The target is a probable bacterial 2-phosphosulfolactate phosphatase.

Target sequence: MQIDVILTPSELNDINLSGRSATVIDVLRATTTMVTALDAGCRDIIPCPSVEEATRLAETLGRENVILCGERDGNKINGFDLGNSPLEFTEPVVKNKTLLMSTTNGTSVISRAKPATVLSIAGFLNAGAVAGFLTSGGSDILLICSGKLGRFSLEDMLCAGLLAGLVWEANPAAILTDGARMAVSLYKKEGKSLLKAFKQSQHGEYLVSLGYLEDLKYASQLDISRTVPVFKDGRIMKS

Starting nanobody, numbered sequentially along the chain: DVQLQASGGGSVQAGGSLRLSCVASQNVDDFLFMGWYRQVPGSQRERVALILFDLIQYAGSVEGRFTISRDNAKNSIYLQMNNLKPEDSAVYYCRAQDYRVYWGQGTQVTVSS

Folding the sequences together gives this model.
């Protein structure tokens, strides 16, 4: 078993995803929000690469049957029902609804990773469950840090380091690539206080400047969810 | 060179308690993780409890009965085992990992009916 971590989605162009179990990580906030929405009882989530596609699909599925959600530059898209703060995704709001989600990075990364044999969704909320899922699958593992605007993001690599560390613990014979080793080392150095690390990250500072400190606090919680969302046939659902 | 010294095993009746200790030759914060594993003859080692920085995990069979803890001043981790059952009988191993895997010597736990 190989465990690989890539810092940005640009590396996907040079990687054969066939036969691999891939995990998309966008801790602040897309993947954290997806886990939260599924825990709150939404039916499924359709990642949409554009606002236009999300809007068109909403009309096709019936506007009353869906929730348009997502962000551009951190803020709710004009005309959408919800933004991308995980705290907006509560049971009364999302139960039994299909979410049409468009975000700056996370939803497009999922679309680019769909050639993978299995595509799972992770944040710190469900890290232990995802690590167990990846370990039991037995395939080579690719952890995909979504980054921000084509750049490396600290919080995503911290999550990748935790996941790689947990899988490596379960399978000591696993071969870690340089990306995986660096992610594990970063988590060892910075993982003692995730909230502090998020606040010091470039994207974390940006979200705080927009008034989303509580999203950082929420996203820093470890293993409060056993849900492993999986992308299949255009939809993200509980596995 | 890392050394781990596990101790605290012994014999106890069902419902009893034991406390295992593992002393490392260096600061326990220097490892990615430390944990307790157990092995019954003829079986593979199974994870009992794990500390990875802030994350603590237990095997489902021991959750609520066992507690892992850390004392950085003594370079130690502990496993408090309460309400012991005969199926908890095994050799218990302390493990640490950074770039390499380190194992302590086993300590026998025997729980009689």

All structures and binding outcomes here are computed predictions, and none has been measured.

The first candidate carries D29→P + D30→G in the binder's CDR1. The starting design cannot be placed reliably on the target, so neither aspartate has known contacts. What is the predicted net effect on binding?

Result: A net loss in predicted binding. This candidate has no reliable placement either, so contacts cannot explain the loss. The starting design remains the current lead.

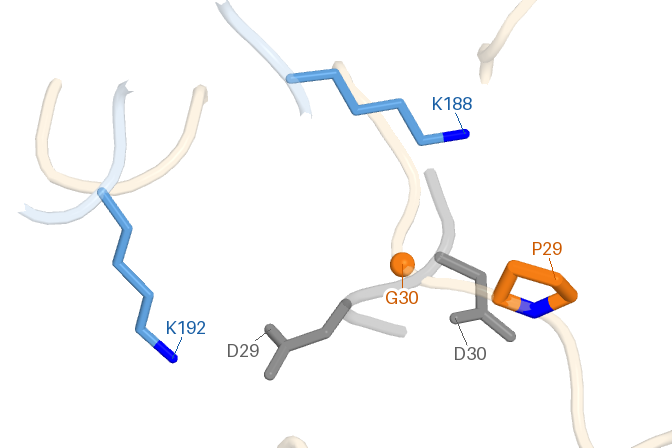
D29→P + D30→G with target K188 and K192; in the close-ups, old side chains are gray, new ones orange and target residues blue. Throughout, dashed lines are the polar contacts of just the one model drawn; the discussion ignores those that don't recur across predictions.

Binder L52, in CDR2, likewise has no assignable partners. Is modelled binding preserved with L52→M?

Result: Preserved and greatly improved in the model. The nanobody now takes up a defined position, with M52 against target G165, L166 and Y187. Flexible, unbranched methionine probably fits this largely nonpolar patch better than leucine does. This candidate becomes the current lead.

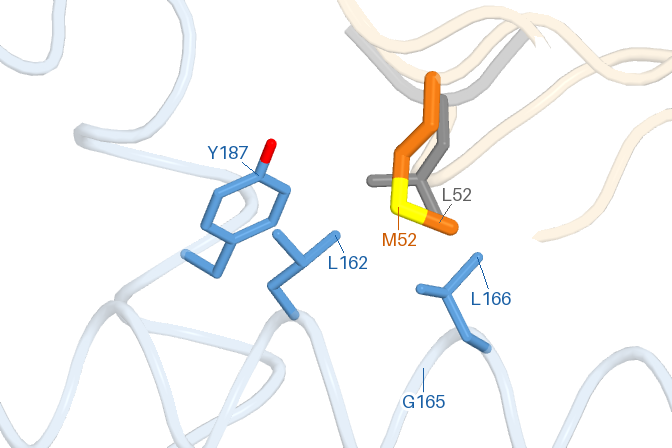
L52→M with target L162, G165, L166 and Y187.

Binder F33, in CDR1, rests against target E169, while Q57, in CDR2, grazes target G128, L166 and D223. Is F33→V + Q57→E predicted to strengthen or weaken binding?

Result: Predicted to weaken it, so both substitutions are dropped. V33 still meets target E169, but E57 puts a negative charge near target D223. Binder L50 and V101 gain contacts with target L166 and P172, respectively, while binder F53 loses target G191. Charge repulsion is a plausible cause, though the smaller side chain at 33 may contribute.

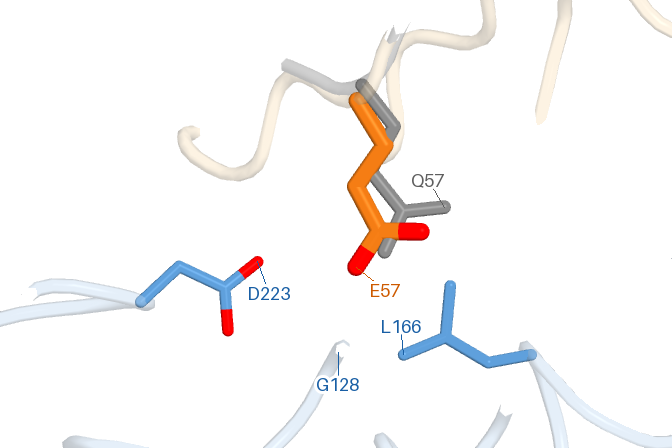
Q57→E with target G128, L166 and D223.

Binder R95, in CDR3, forms a salt bridge with target E169 and a hydrogen bond to its backbone. Is predicted binding impaired by R95→W?

Result: Yes, it is predicted to be severely impaired. The complex can no longer be modelled with confidence. Tryptophan has no positive charge to pair with the glutamate, which suggests that this pairing is an anchor. R95 stays.

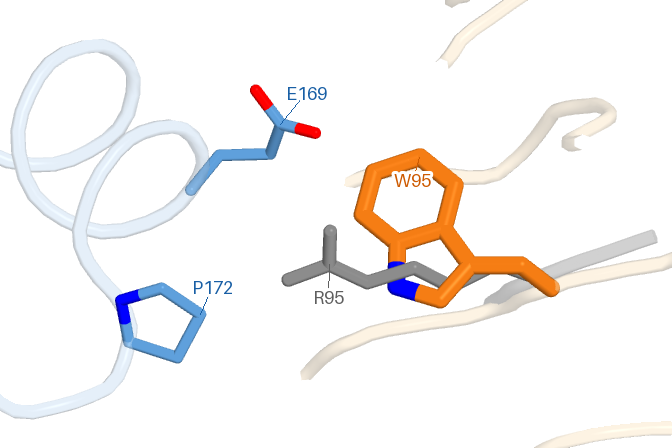
R95→W with target E169 and P172.

Binder L32, in CDR1, sits against target V184. Does L32→V make the modelled association less stable?

Result: Yes, the modelled association becomes far less stable. The nanobody again loses its defined position. Valine is shorter and branches closer to the backbone, so it may fail to reach the surface that leucine covers. L32 stays.

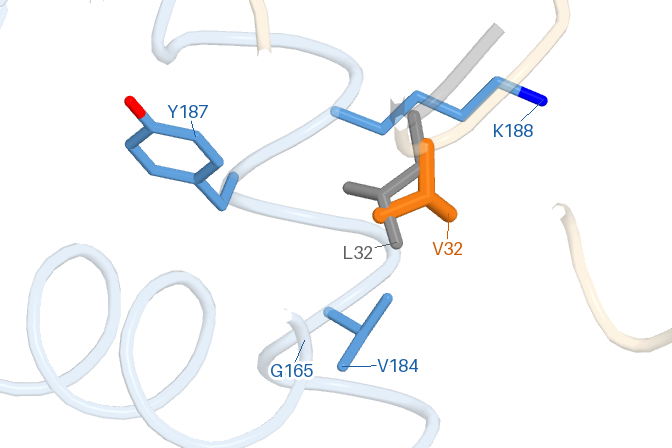
L32→V with target G165, V184, Y187 and K188.

Binder F33 lies against target E169. Does F33→W do anything to predicted binding at all?

Result: Yes, it weakens predicted binding and is discarded. W33 touches target G165 and W168 as well as E169, and binder L32 gains target K188, but binder M52 loses target L166. The larger ring may push the methionine out of its best fit.

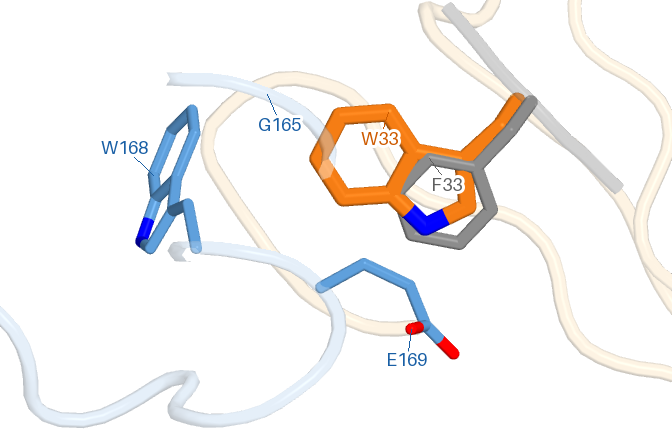
F33→W with target G165, W168 and E169.

Binder F53, in CDR2, contacts target Y187, K188, G191 and K192. What is the predicted net effect of F53→G?

Result: A large gain in predicted binding. G53 only brushes the target, but its neighbours form backbone hydrogen bonds, M52 to target Y187 and D54 to the backbone of target G191. Binder L32 also reaches target K188. Losing the ring, along with glycine's flexibility, probably lets the loop settle closer. The current lead now carries L52→M + F53→G.

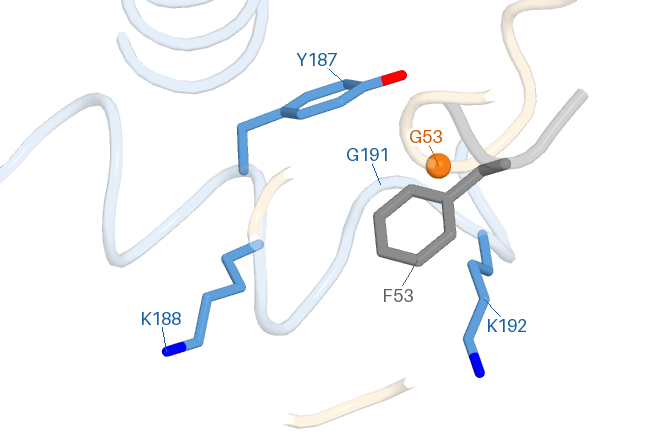
F53→G with target Y187, K188, G191 and K192.

Binder D98, in CDR3, makes only glancing contact with target W168. Is modelled binding preserved with D98→I?

Result: No, modelled binding is reduced, and D98 stays. Isoleucine makes the same faint contact, so the contacts do not explain the loss.

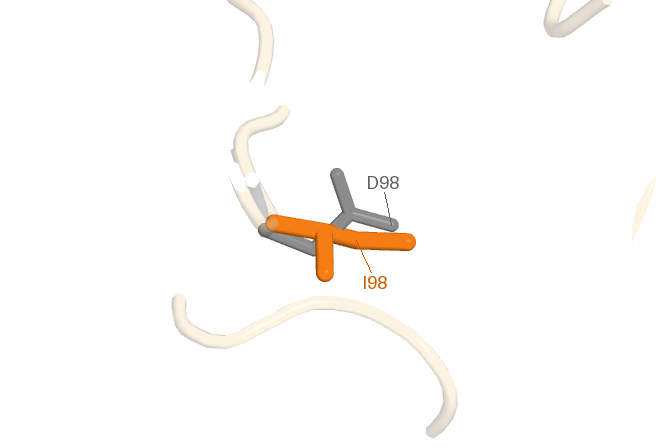
D98→I, with no target residue close enough to be drawn.

Binder L32 now nestles against target W168, V184 and K188. Is L32→F predicted to strengthen or weaken binding?

Result: Predicted to weaken it. Phenylalanine meets the same residues. Since both a smaller and a larger side chain fare worse, the site seems to suit leucine's size and shape, and L32 is kept.

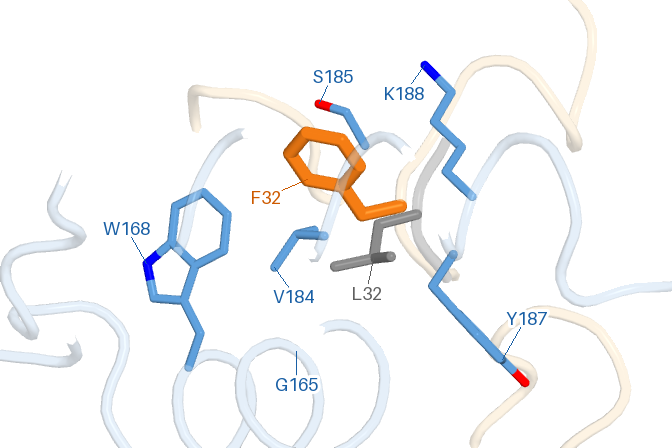
L32→F with target G165, W168, V184, S185, Y187 and K188.

Binder D98 still just skims target W168. Is predicted binding impaired by D98→Y?

Result: No, predicted binding is about the same. Y98 leans on target K188, and a backbone hydrogen bond to that lysine passes from binder D30 to D29. The new packing, which isoleucine lacks, may offset the removal of aspartate. The current lead keeps D98.

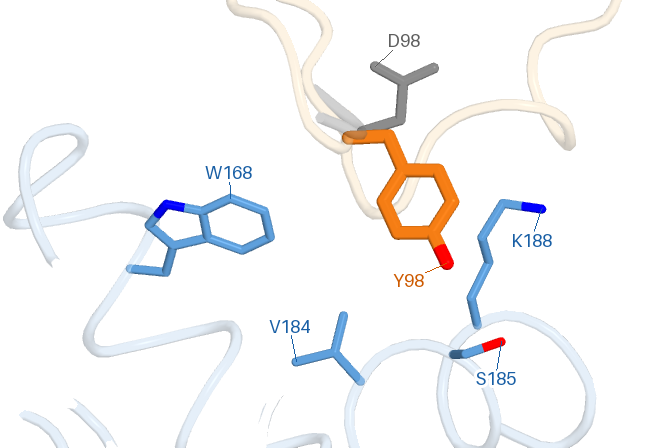
D98→Y with target W168, V184, S185 and K188.

In CDR2, binder D54 shares a backbone hydrogen bond with target G191 and touches K192, while binder L55 lies against target L162, L166, L222 and D223. Does D54→E + L55→Y make the modelled association less stable?

Result: No, the modelled association becomes more stable. Both positions keep their contacts. E54 also reaches target L222 and hydrogen-bonds to the backbone of target L194. Y55 gains a hydrogen bond to target D223 as binder Q57 loses its own, and binder R47 gains packing against target E169. Glutamate's extra reach and tyrosine's hydroxyl may both help, but their effects cannot be separated. Both join the current lead.

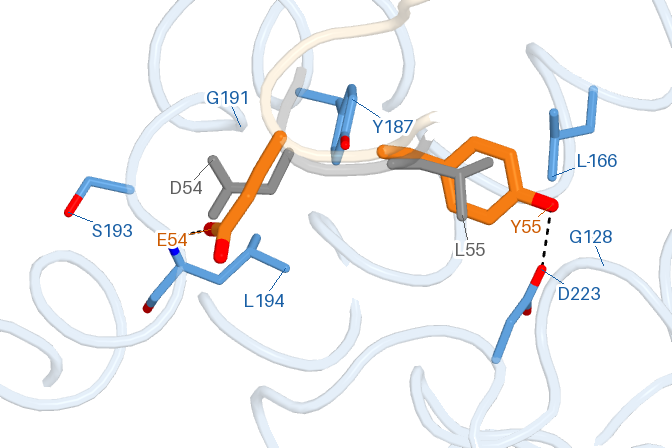
D54→E + L55→Y with target G128, L166, Y187, G191, S193, L194 and D223.

Binder Y99, in CDR3, rests on target W168 and R181 and hydrogen-bonds to S185. Does Y99→W do anything to predicted binding at all?

Result: Not really, the prediction is neutral. W99 keeps the packing without the hydrogen bond, suggesting that an aromatic surface matters more here than the hydroxyl. The current lead keeps Y99.

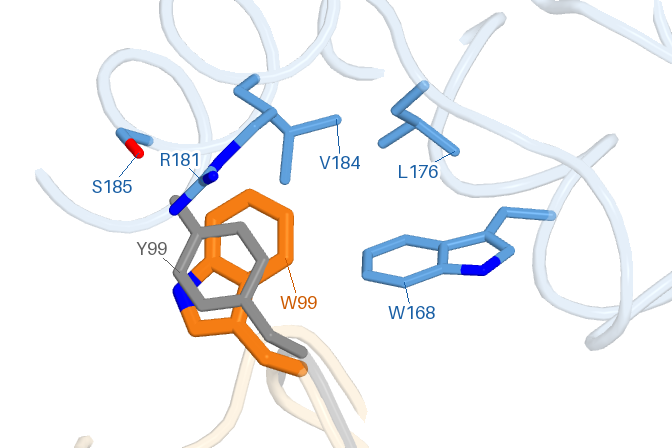
Y99→W with target W168, L176, R181, V184 and S185.

Binder D29 lies against target K192 and forms a salt bridge with it, while binder F33 contacts target E169. What is the predicted net effect of D29→T + F33→W?

Result: A large loss in predicted binding, so neither is kept. T29 loses the salt bridge and only grazes target K188 and K192. W33 still touches target E169, but binder R95 loses its hydrogen bond to that residue's backbone. F33→W alone is unfavorable in an earlier lead, and the missing charge pair may add to the cost.

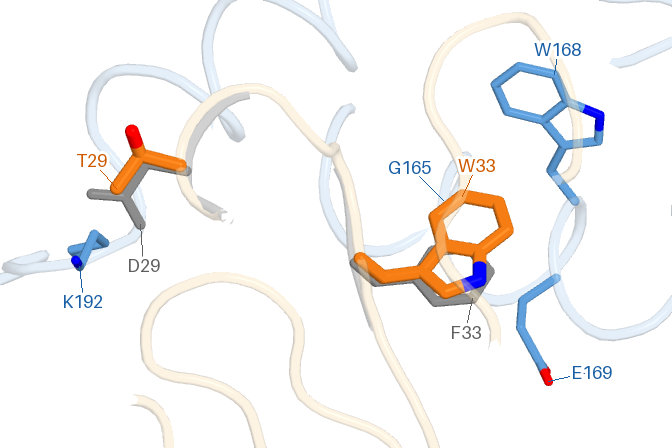
D29→T + F33→W with target G165, W168, E169 and K192.

Binder D30 hydrogen-bonds through its backbone to target K188. Is modelled binding preserved with D30→E?

Result: Yes, essentially preserved in the model. The hydrogen bond remains, although binder R47 loses its packing against target E169. A backbone contact probably depends little on which acidic side chain is attached. D30 stays.

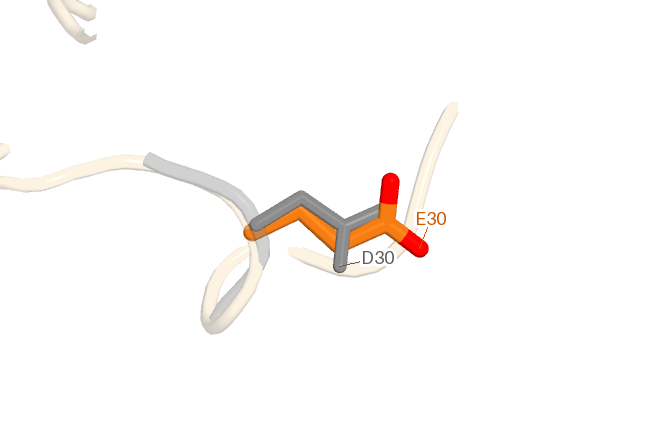
D30→E, with no target residue near enough to be shown.

The best design overall carries L52→M + F53→G + D54→E + L55→Y. It is predicted to bind far better than the start, with a confidently modelled interface.

Final sequence: DVQLQASGGGSVQAGGSLRLSCVASQNVDDFLFMGWYRQVPGSQRERVALIMGEYIQYAGSVEGRFTISRDNAKNSIYLQMNNLKPEDSAVYYCRAQDYRVYWGQGTQVTVSS

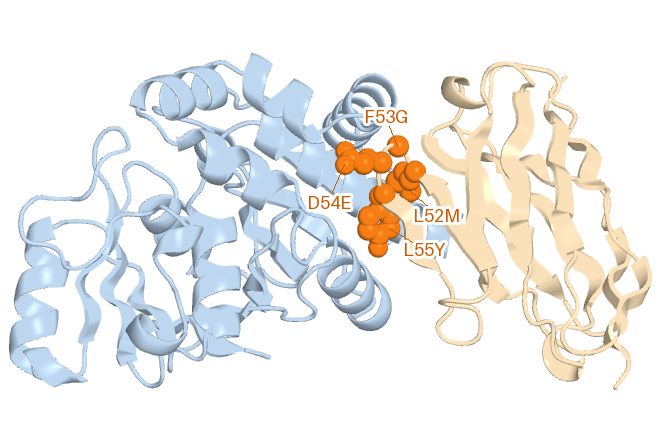
The whole final complex, with the target pale blue, the binder pale orange and the side chains that differ from the start as orange spheres.

Against this target, the predictions favor a close-fitting CDR2. Methionine at binder position 52 covers target G165, L166 and Y187, and glycine at 53 appears to make room for backbone hydrogen bonds. Glutamate at 54 and tyrosine at 55, tested only together, combine packing with hydrogen bonds to target L194 and D223.

Elsewhere on the binder, they favor leucine at 32, phenylalanine at 33 and arginine at 95, which joins framework Y37 and R47 around target E169. In the final model, binder D29 and D98 form salt bridges with target K192 and K188, respectively. Glutamate at 30, tyrosine at 98 and tryptophan at 99 are each tolerated without gain.

The predictions argue against valine or phenylalanine at 32, tryptophan at 33 or 95, phenylalanine at 53 and isoleucine at 98. Less certainly, since the evidence comes from paired substitutions, they also discourage removing the charge at 29 or placing a negative charge at 57, beside target D223.